Engineer: The target is an SRPBCC domain-containing protein: MELTVDKDLDAHTLTVVATFDHPVEKVWELYADPRKLERWWGPPTHPATMLEHDFVPGGSVHYVMTAPDGEQFHGRWDVLEVEPRHRFSVVDAFADVDGVAVPEMPLTRMEFSFEPTATGTRMVTVSRYDSLEALQQVLDMGVEEGLRGAMSQMDAVLEEG

The starting minibinder is: MTKEEQIEALLKEARNPREKKSLRFGYRYTLSMAEGVGVPEEETLERIIKILERYVKRKKKRR

The predicted pose of the binder on its target:
């Protein structure tokens, strides 16, 4: 897997391009199969558990990442669109233990697209924030470091099955 | 004053308990995740102070 991250401060976006030596059906399952998603979604030190994974338009996903000391950090997706093996979009939010979005924390509109290539798959993820300040906040919170750490685990999931 | 003491002082500038809870959540999240992805603690505390100063400054300007 090769990975690039591009920041667009004027558009308030982070764009991630990832290329895989695996067919689009397998790469899609990294998100669509909750047992696979939880193996990589959190960084290696903060393993994820998918508490709810209703991966359809209008559905929701509720996840929790567990720190080494046992502290838990919840998140949620509100699922917008799902076109299997082609694209999906969600609103990602920081959440409480009940899966309810934490006020004052930024929301991220995420759009994922998957394209077969001659040797595998190219995935593009666009994360959009409401303002430059929201983007700067998540960058200062380490979002780029977090996504790189989490995505570094994807190849192992793809190779194991 | 230590960075941790600066952070606590900035959290006291929150306008209400809900805002304080959200700011503290952001602080704990940032510190925990940064350790997990290898960002040095000192740099992480500087980032947290920057986030909190932005919030306090923004709130004061709106008054």
């Amino acid at each position: 897997m090769e990975l690039t991250v591009d920041k667009d401060l004027d558009a308030h976006t982070l764009t991630v391009v990832a290329t895989f030596d695996h067919p689009v059906e397998k790469v899609w399952e990294l998100y669509a199969d909750p047992r696979k998603l939880e193996r990589w979604w959190g960084p290696p030190t903060h393993p994820a558990t998918m508490l709810e994974h209703d991966f359809v338009p209008g559905g929701s996903v509720h996840y929790v990442m567990t720190a080494p000391d046992g502290e838990q950090f919840h998140g949620r997706w509100d699922v917008l669109e799902v076109e299997p093996r082609h694209r999906f979009s969600v609103v990602d939010a920081f959440a409480d233990v009940d899966g309810v979005a934490v006020p004052e924390m930024p929301l991220t509109r995420m759009e994922f697209s998957f394209e077969p290539t001659a040797t595998g798959t190219r995935m593009v993820t666009v994360s959009r924030y409401d303002s430059l300040e929201a983007l700067q906040q998540v960058l200062d919170m380490g979002v780029e470091e977090g996504l790189r750490g989490a995505m570094s685990q994807m190849d192992a999931v793809l190779e194991e099955g | 004053m230590t960075k941790e003491e600066q952070i606590e002082a900035l959290l006291k500038e929150a306008r209400n308990p809900r805002e304080k809870k959200s700011l503290r959540f952001g602080y704990r999240y940032t510190l925990s995740m940064a350790e997990g992805v290898g960002v040095p603690e000192e740099e992480t505390l500087e980032r947290i102070i920057k986030i909190l100063e932005r919030y306090v400054k923004r709130k004061k300007k709106r008054r």

All structures and outcomes here are computed predictions, not experimental measurements.

Before I put the binder mutation Lys50Arg on the order sheet, is it predicted to hurt binding?

Analyst: No, it is predicted to help greatly. On binder helix 3, Lys50 only grazes the target's Asp140, whereas arginine forms a salt bridge with it, probably helped by its longer reach. This candidate becomes the reference, the design that mutations are made on and compared with.

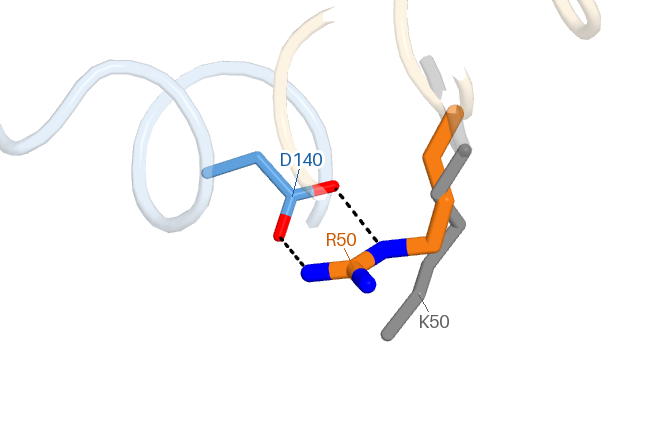
Lys50Arg beside target Asp140, with the old side chain gray, the new one orange and the target blue. Dashes in these pictures mark polar contacts in a single prediction; the text counts only contacts that most of the models share.

Engineer: In the model, does Thr30Arg tighten or loosen the complex?

Analyst: It loosens the modelled complex severely. Thr30, on binder helix 2, rests against the target's Met141, and with arginine the binder has no reliable placement. A long, charged side chain may not fit beside that methionine.

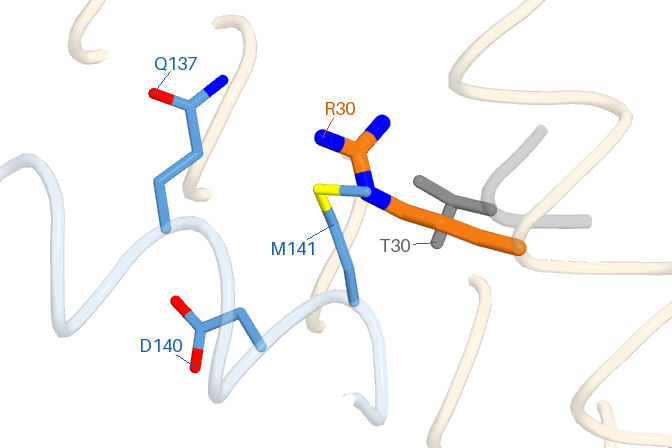
Thr30Arg with target Gln137, Asp140 and Met141.

Engineer: Is the target expected to be bound less tightly after Val39Arg?

Analyst: Yes, less tightly, by prediction. The binder's loop residue Val39 lies against target Glu145, and arginine makes that a salt bridge. Binder Phe25 also trades target Val102 for Phe73. These contacts don't clearly explain the decline.

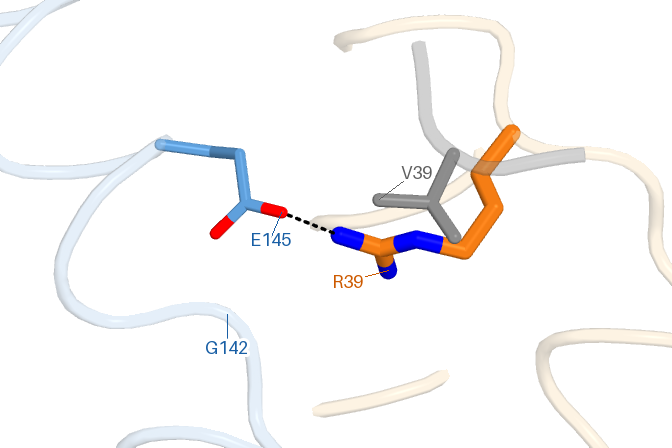
Val39Arg with target Gly142 and Glu145.

Engineer: Is predicted binding enhanced by Ser22Asp with Arg54Asp?

Analyst: No, it is sharply diminished in the model. On helix 2, binder Ser22 hydrogen-bonds to the target's Pro103 backbone and touches its Glu104. On helix 3, Arg54 touches target Glu133 and pairs with Asp140. The candidate has no dependable pose, plausibly because both aspartates face acidic residues, though their effects can't be separated.

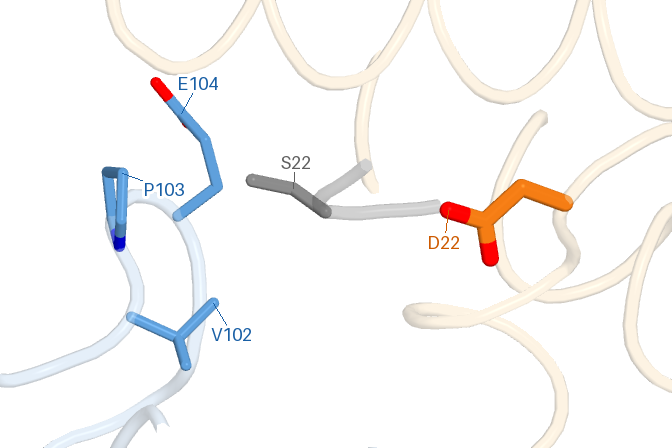
Ser22Asp, laid onto the earlier design's pose, with target Val102, Pro103 and Glu104.

Engineer: Does Arg28Lys with Arg54Lys weaken the modelled interaction?

Analyst: Yes, it is predicted to weaken it. Binder Lys28, on helix 2, keeps the salt bridge to target Glu71 but no longer packs against it, while Lys54 loses the bridge to target Asp140. Binder Ser22's hydrogen bond also goes. Either mutation could be responsible.

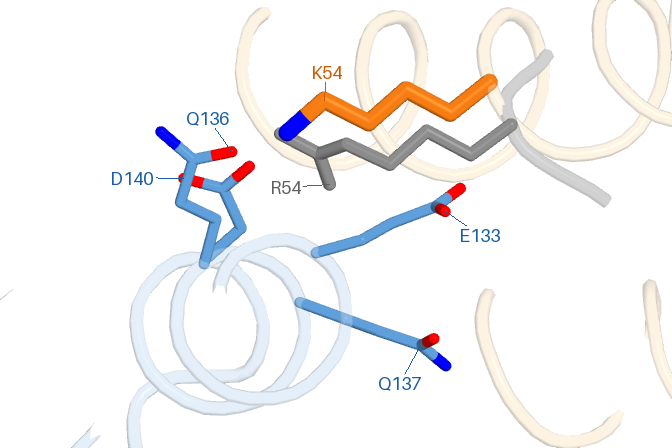
Arg54Lys with target Glu133, Gln136, Gln137 and Asp140.

Engineer: Assuming a candidate with Val37Phe and Lys59Ile were built, would it beat the reference?

Analyst: Most likely, yes: predicted binding improves. On binder helix 2, Val37 touches only target Glu145, while phenylalanine also covers Pro43, Gly142 and Gly146. Glycines leave backbone exposed for a larger side chain to lie on. On helix 3, Ile59 gives up lysine's salt bridge to target Glu104 and makes no lasting contact. The ring seems the likelier contributor, but neither mutation is isolated. Both enter the reference.

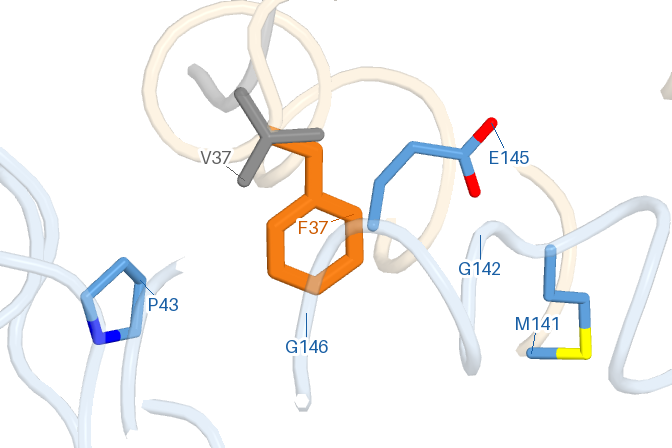
Val37Phe with target Pro43, Met141, Gly142, Glu145 and Gly146.

Engineer: Before I order Arg47Lys, does the model say it hurts binding?

Analyst: Yes, predicted binding suffers badly. Arg47, on binder helix 3, leans on target Asp140 and forms a salt bridge with Glu145. Lysine keeps only the bridge, and binder Arg18 and Ser22 lose contacts with target Pro103. Arginine's shape seems to matter beyond its charge.

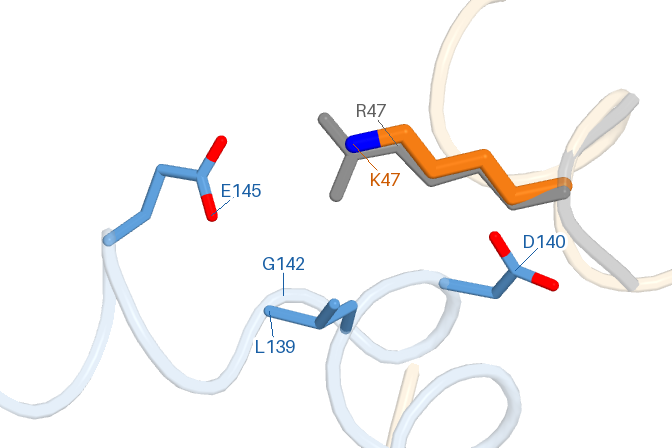
Arg47Lys with target Leu139, Asp140, Gly142 and Glu145.

Engineer: Do Tyr29Ile and Thr30Tyr together tighten or loosen the computed complex?

Analyst: They loosen it greatly in the model. Tyr29, on binder helix 2, nestles against the target's hydrophobic Phe73, Phe94 and Met141, and binder Thr30 shares that methionine. The candidate can't be placed with confidence. Removing the ring may leave a gap, and adding one next door may crowd the site.

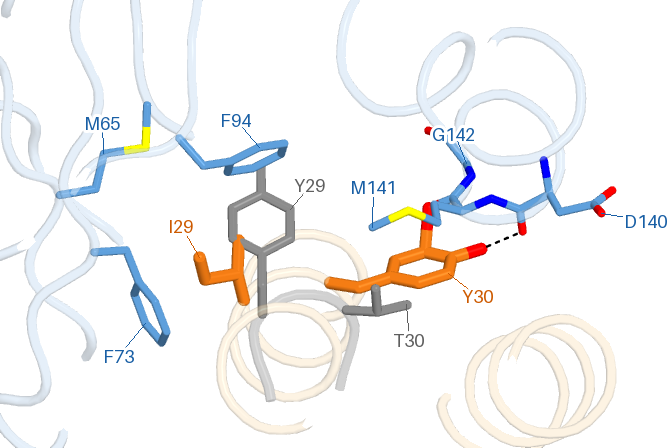
Tyr29Ile and Thr30Tyr with target Met65, Phe73, Phe94 and Met141.

Engineer: Should I expect the target to be held less tightly after Ser22Arg and Arg28Tyr?

Analyst: Yes, far less tightly, the prediction says. Binder Arg22 keeps the hydrogen bond to target Pro103 and adds a salt bridge to Glu104, but Tyr28 forfeits the bridge to target Glu71. Binder Phe25 also leaves target Phe94 and Met105, and binder Glu43 comes near the like-charged target Glu145. These costs may outweigh the new bridge.

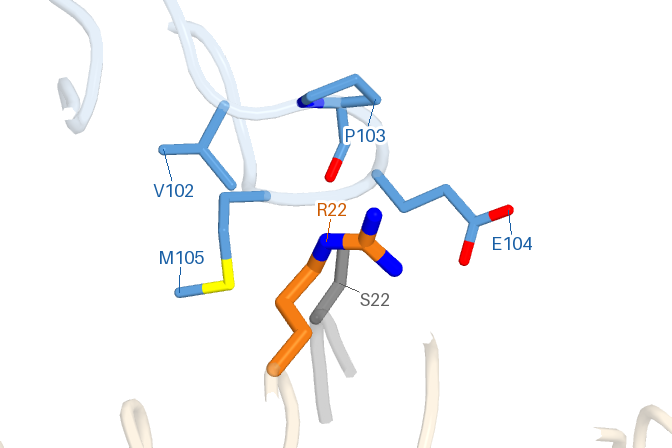
Ser22Arg with target Val102, Pro103, Glu104 and Met105.

Engineer: Is computed binding enhanced by Arg28Lys alone?

Analyst: No, it is predicted to fall steeply. Lysine retains the salt bridge with target Glu71, so the local contacts don't explain it. Farther off, binder Phe37 shifts from target Gly142 and Glu145 toward Gly149 and Ala150, which may mean the binder sits differently.

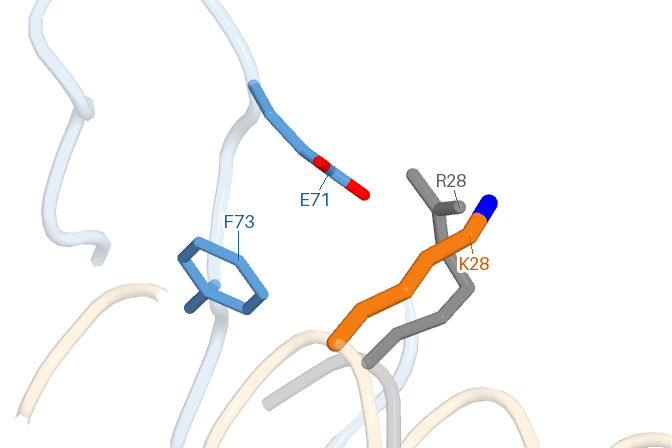
Arg28Lys with target Glu71 and Phe73.

Engineer: Does Phe37Leu weaken the predicted interaction?

Analyst: No, the modelled interaction is essentially unaffected. Leucine still covers target Pro43, Glu145 and Gly146, missing only Gly142. That suggests a sizeable hydrophobic side chain suffices here, aromatic or not. The reference keeps Phe37.

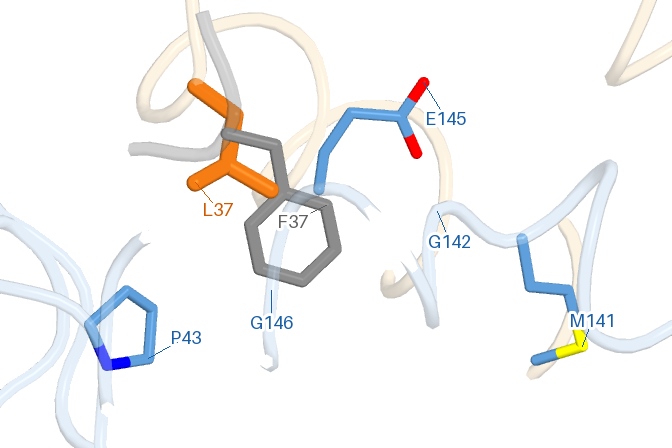
Phe37Leu with target Pro43, Met141, Gly142, Glu145 and Gly146.

Engineer: If Arg47Glu with Arg50Lys were built, would it outdo the reference?

Analyst: Probably not; it is predicted to fall far short. These binder arginines form salt bridges with target Glu145 and Asp140, and without them no trustworthy pose emerges. Glutamate is probably repelled by that acidic pair, while Lys50 reverses an earlier gain.

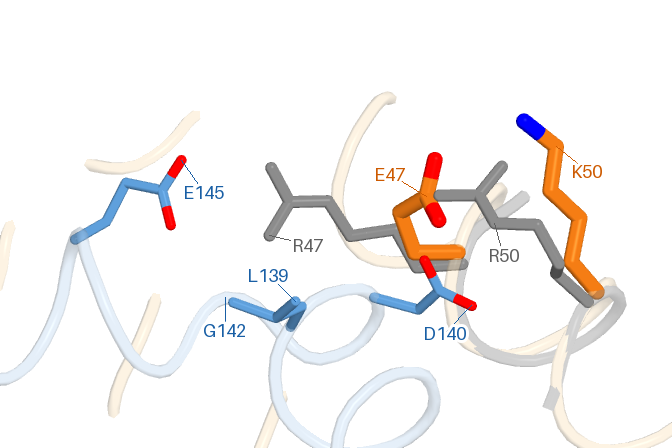
Arg47Glu and Arg50Lys with target Leu139, Asp140, Gly142 and Glu145.

Engineer: Before Val39Arg with Arg47Tyr goes on the order sheet, is it expected to hurt binding?

Analyst: Yes, computed binding suffers heavily. Binder Arg39 touches target Glu145, as valine does, without a salt bridge. Tyr47 hydrogen-bonds to the backbone of target Leu139 and Asp140 but loses the bridge to Glu145. The new bonds apparently don't compensate, although Val39Arg, unfavorable alone, may share the blame.

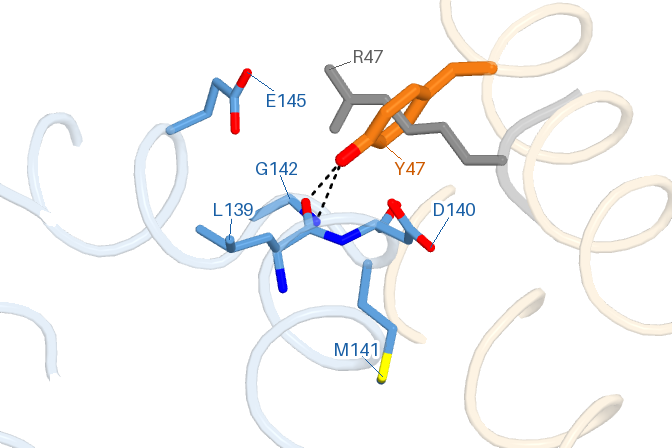
Arg47Tyr with target Leu139, Asp140, Met141, Gly142 and Glu145.

Engineer: In the model, does Ile51Glu make the complex tighter or looser?

Analyst: Much looser, as modelled. Ile51, on binder helix 3, sits against target Gln137 and Asp140. Glutamate keeps both contacts but brings its negative charge close to that aspartate, so repulsion is a likely cause. Binder Arg18 and Ser22 also lose contacts with target Pro103.

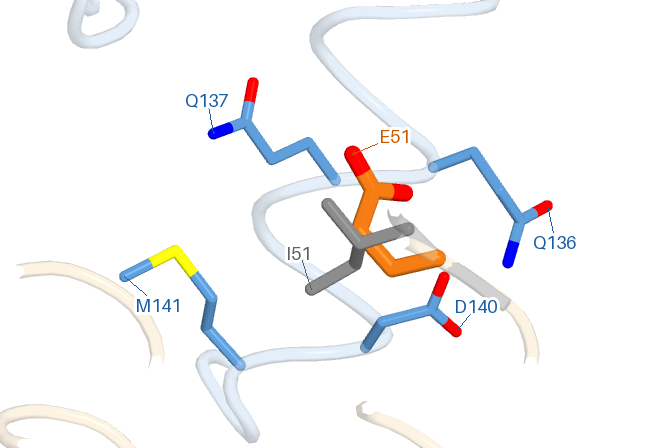
Ile51Glu with target Gln136, Gln137, Asp140 and Met141.

Engineer: Will the predicted hold on the target be looser after Tyr29Phe and Ile51Val?

Analyst: Yes, it is predicted to be far looser. Binder Phe29 lacks tyrosine's hydroxyl yet still meets target Phe73, Phe94 and Met141. The shorter Val51 keeps target Asp140 but loses Gln137, and binder Arg50 loses its salt bridge. That loss may matter, but it can't be pinned on either mutation.

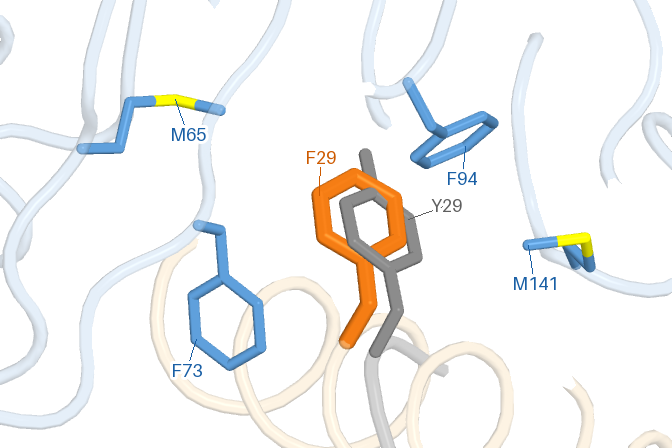
Tyr29Phe with target Met65, Phe73, Phe94 and Met141.

Engineer: Is modelled binding enhanced by Ile51Val with Tyr55Val?

Analyst: Yes, the prediction is enhanced binding. Here binder Val51 touches target Gln137 and Asp140 and adds Met141. Also on helix 3, Tyr55 has no consistent target contact, while valine brushes target Glu104, Met105 and Gln137. Binder Arg50 gains packing against target Asp140, and binder Arg58 swaps its bridge to target Glu133 for contact with Glu104. Smaller side chains may let the helix settle better. Both mutations join the reference. Since Val51 also appears in the previous candidate, its partner mutation seems to matter.

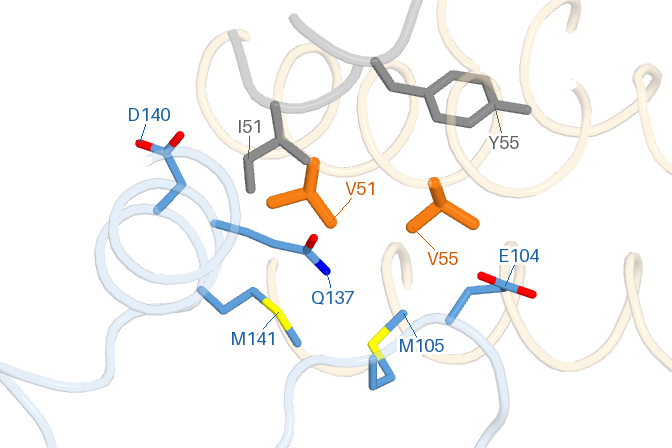
Ile51Val and Tyr55Val with target Glu104, Met105, Gln137, Asp140 and Met141.

Engineer: Does Phe25Ala with Lys57Gln weaken the computed interaction?

Analyst: Yes, the predicted weakening is large. Phe25, on binder helix 2, lies against target Phe94, Val102 and Met105, and Lys57, on helix 3, pairs with target Glu133. Neither replacement keeps a stable contact, and binder Lys21 loses its bridge to target Asp96. Lost hydrophobic packing and lost charge pairing could both contribute.

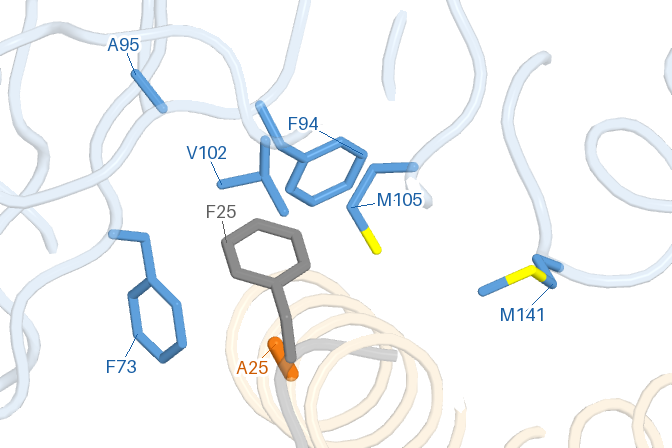
Phe25Ala with target Phe73, Phe94, Val102 and Met105.

Engineer: Supposing Phe37Val with Arg47Gln were built, would it beat the reference?

Analyst: Probably not; the model puts it far behind and finds no convincing pose. Valine presumably covers less of the target's surface around Pro43 and Gly146 than phenylalanine, and neutral glutamine cannot reproduce arginine's salt bridge to target Glu145.

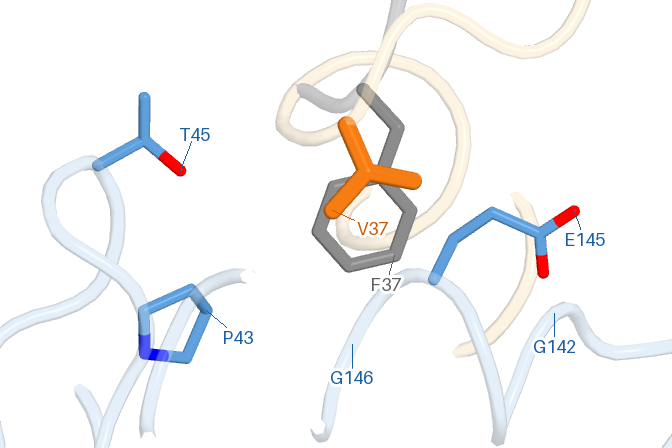
Phe37Val with target Pro43, Thr45, Gly142, Glu145 and Gly146.

Engineer: Which design is best overall?

Analyst: The one carrying Val37Phe, Lys50Arg, Ile51Val, Tyr55Val and Lys59Ile. It is predicted to bind far better than the start, with a confidently modelled interface.

Its sequence is: MTKEEQIEALLKEARNPREKKSLRFGYRYTLSMAEGFGVPEEETLERIIRVLERVVKRIKKRR

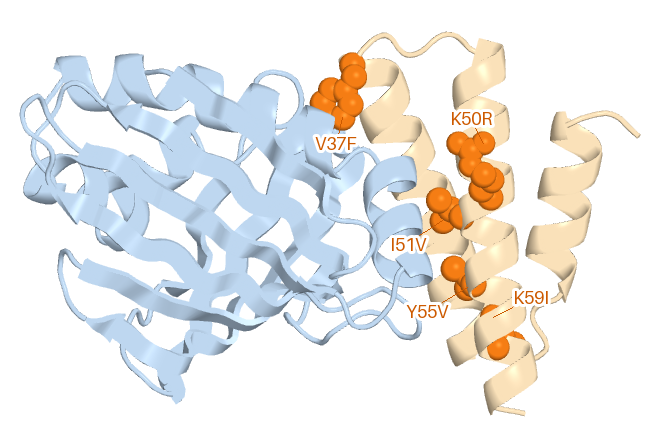
The whole final complex, target pale blue and binder pale orange, with side chains that differ from the start as orange spheres.

Engineer: What does this target want from a binder?

Analyst: The predictions favor a hydrophobic center flanked by positive charge. On binder helix 2, Phe25, Tyr29, a small Thr30 and Met33 cover the target's Met65, Phe73, Phe94, Met105 and Met141. Phenylalanine or leucine at binder position 37 suits the surface by target Pro43 and Gly146. Around these, binder Ser22 and Ser32 hydrogen-bond to the target's Pro103 backbone and His46, and binder Arg28 pairs with target Glu71.

On helix 3, they favor Arg47, Arg50 and Arg54 facing the target's Asp140 and Glu145, with valines together at binder positions 51 and 55. Arginine beats lysine in single mutations at 28, 47 and 50, whereas the preferences at 22, 25, 29, 54 and 55 rest on paired mutations and are less certain.

They disfavor acidic residues near the target's acidic patch, arginine at binder positions 30 or 39, and probably removing the central aromatic rings. An added salt bridge alone does not guarantee better predicted binding.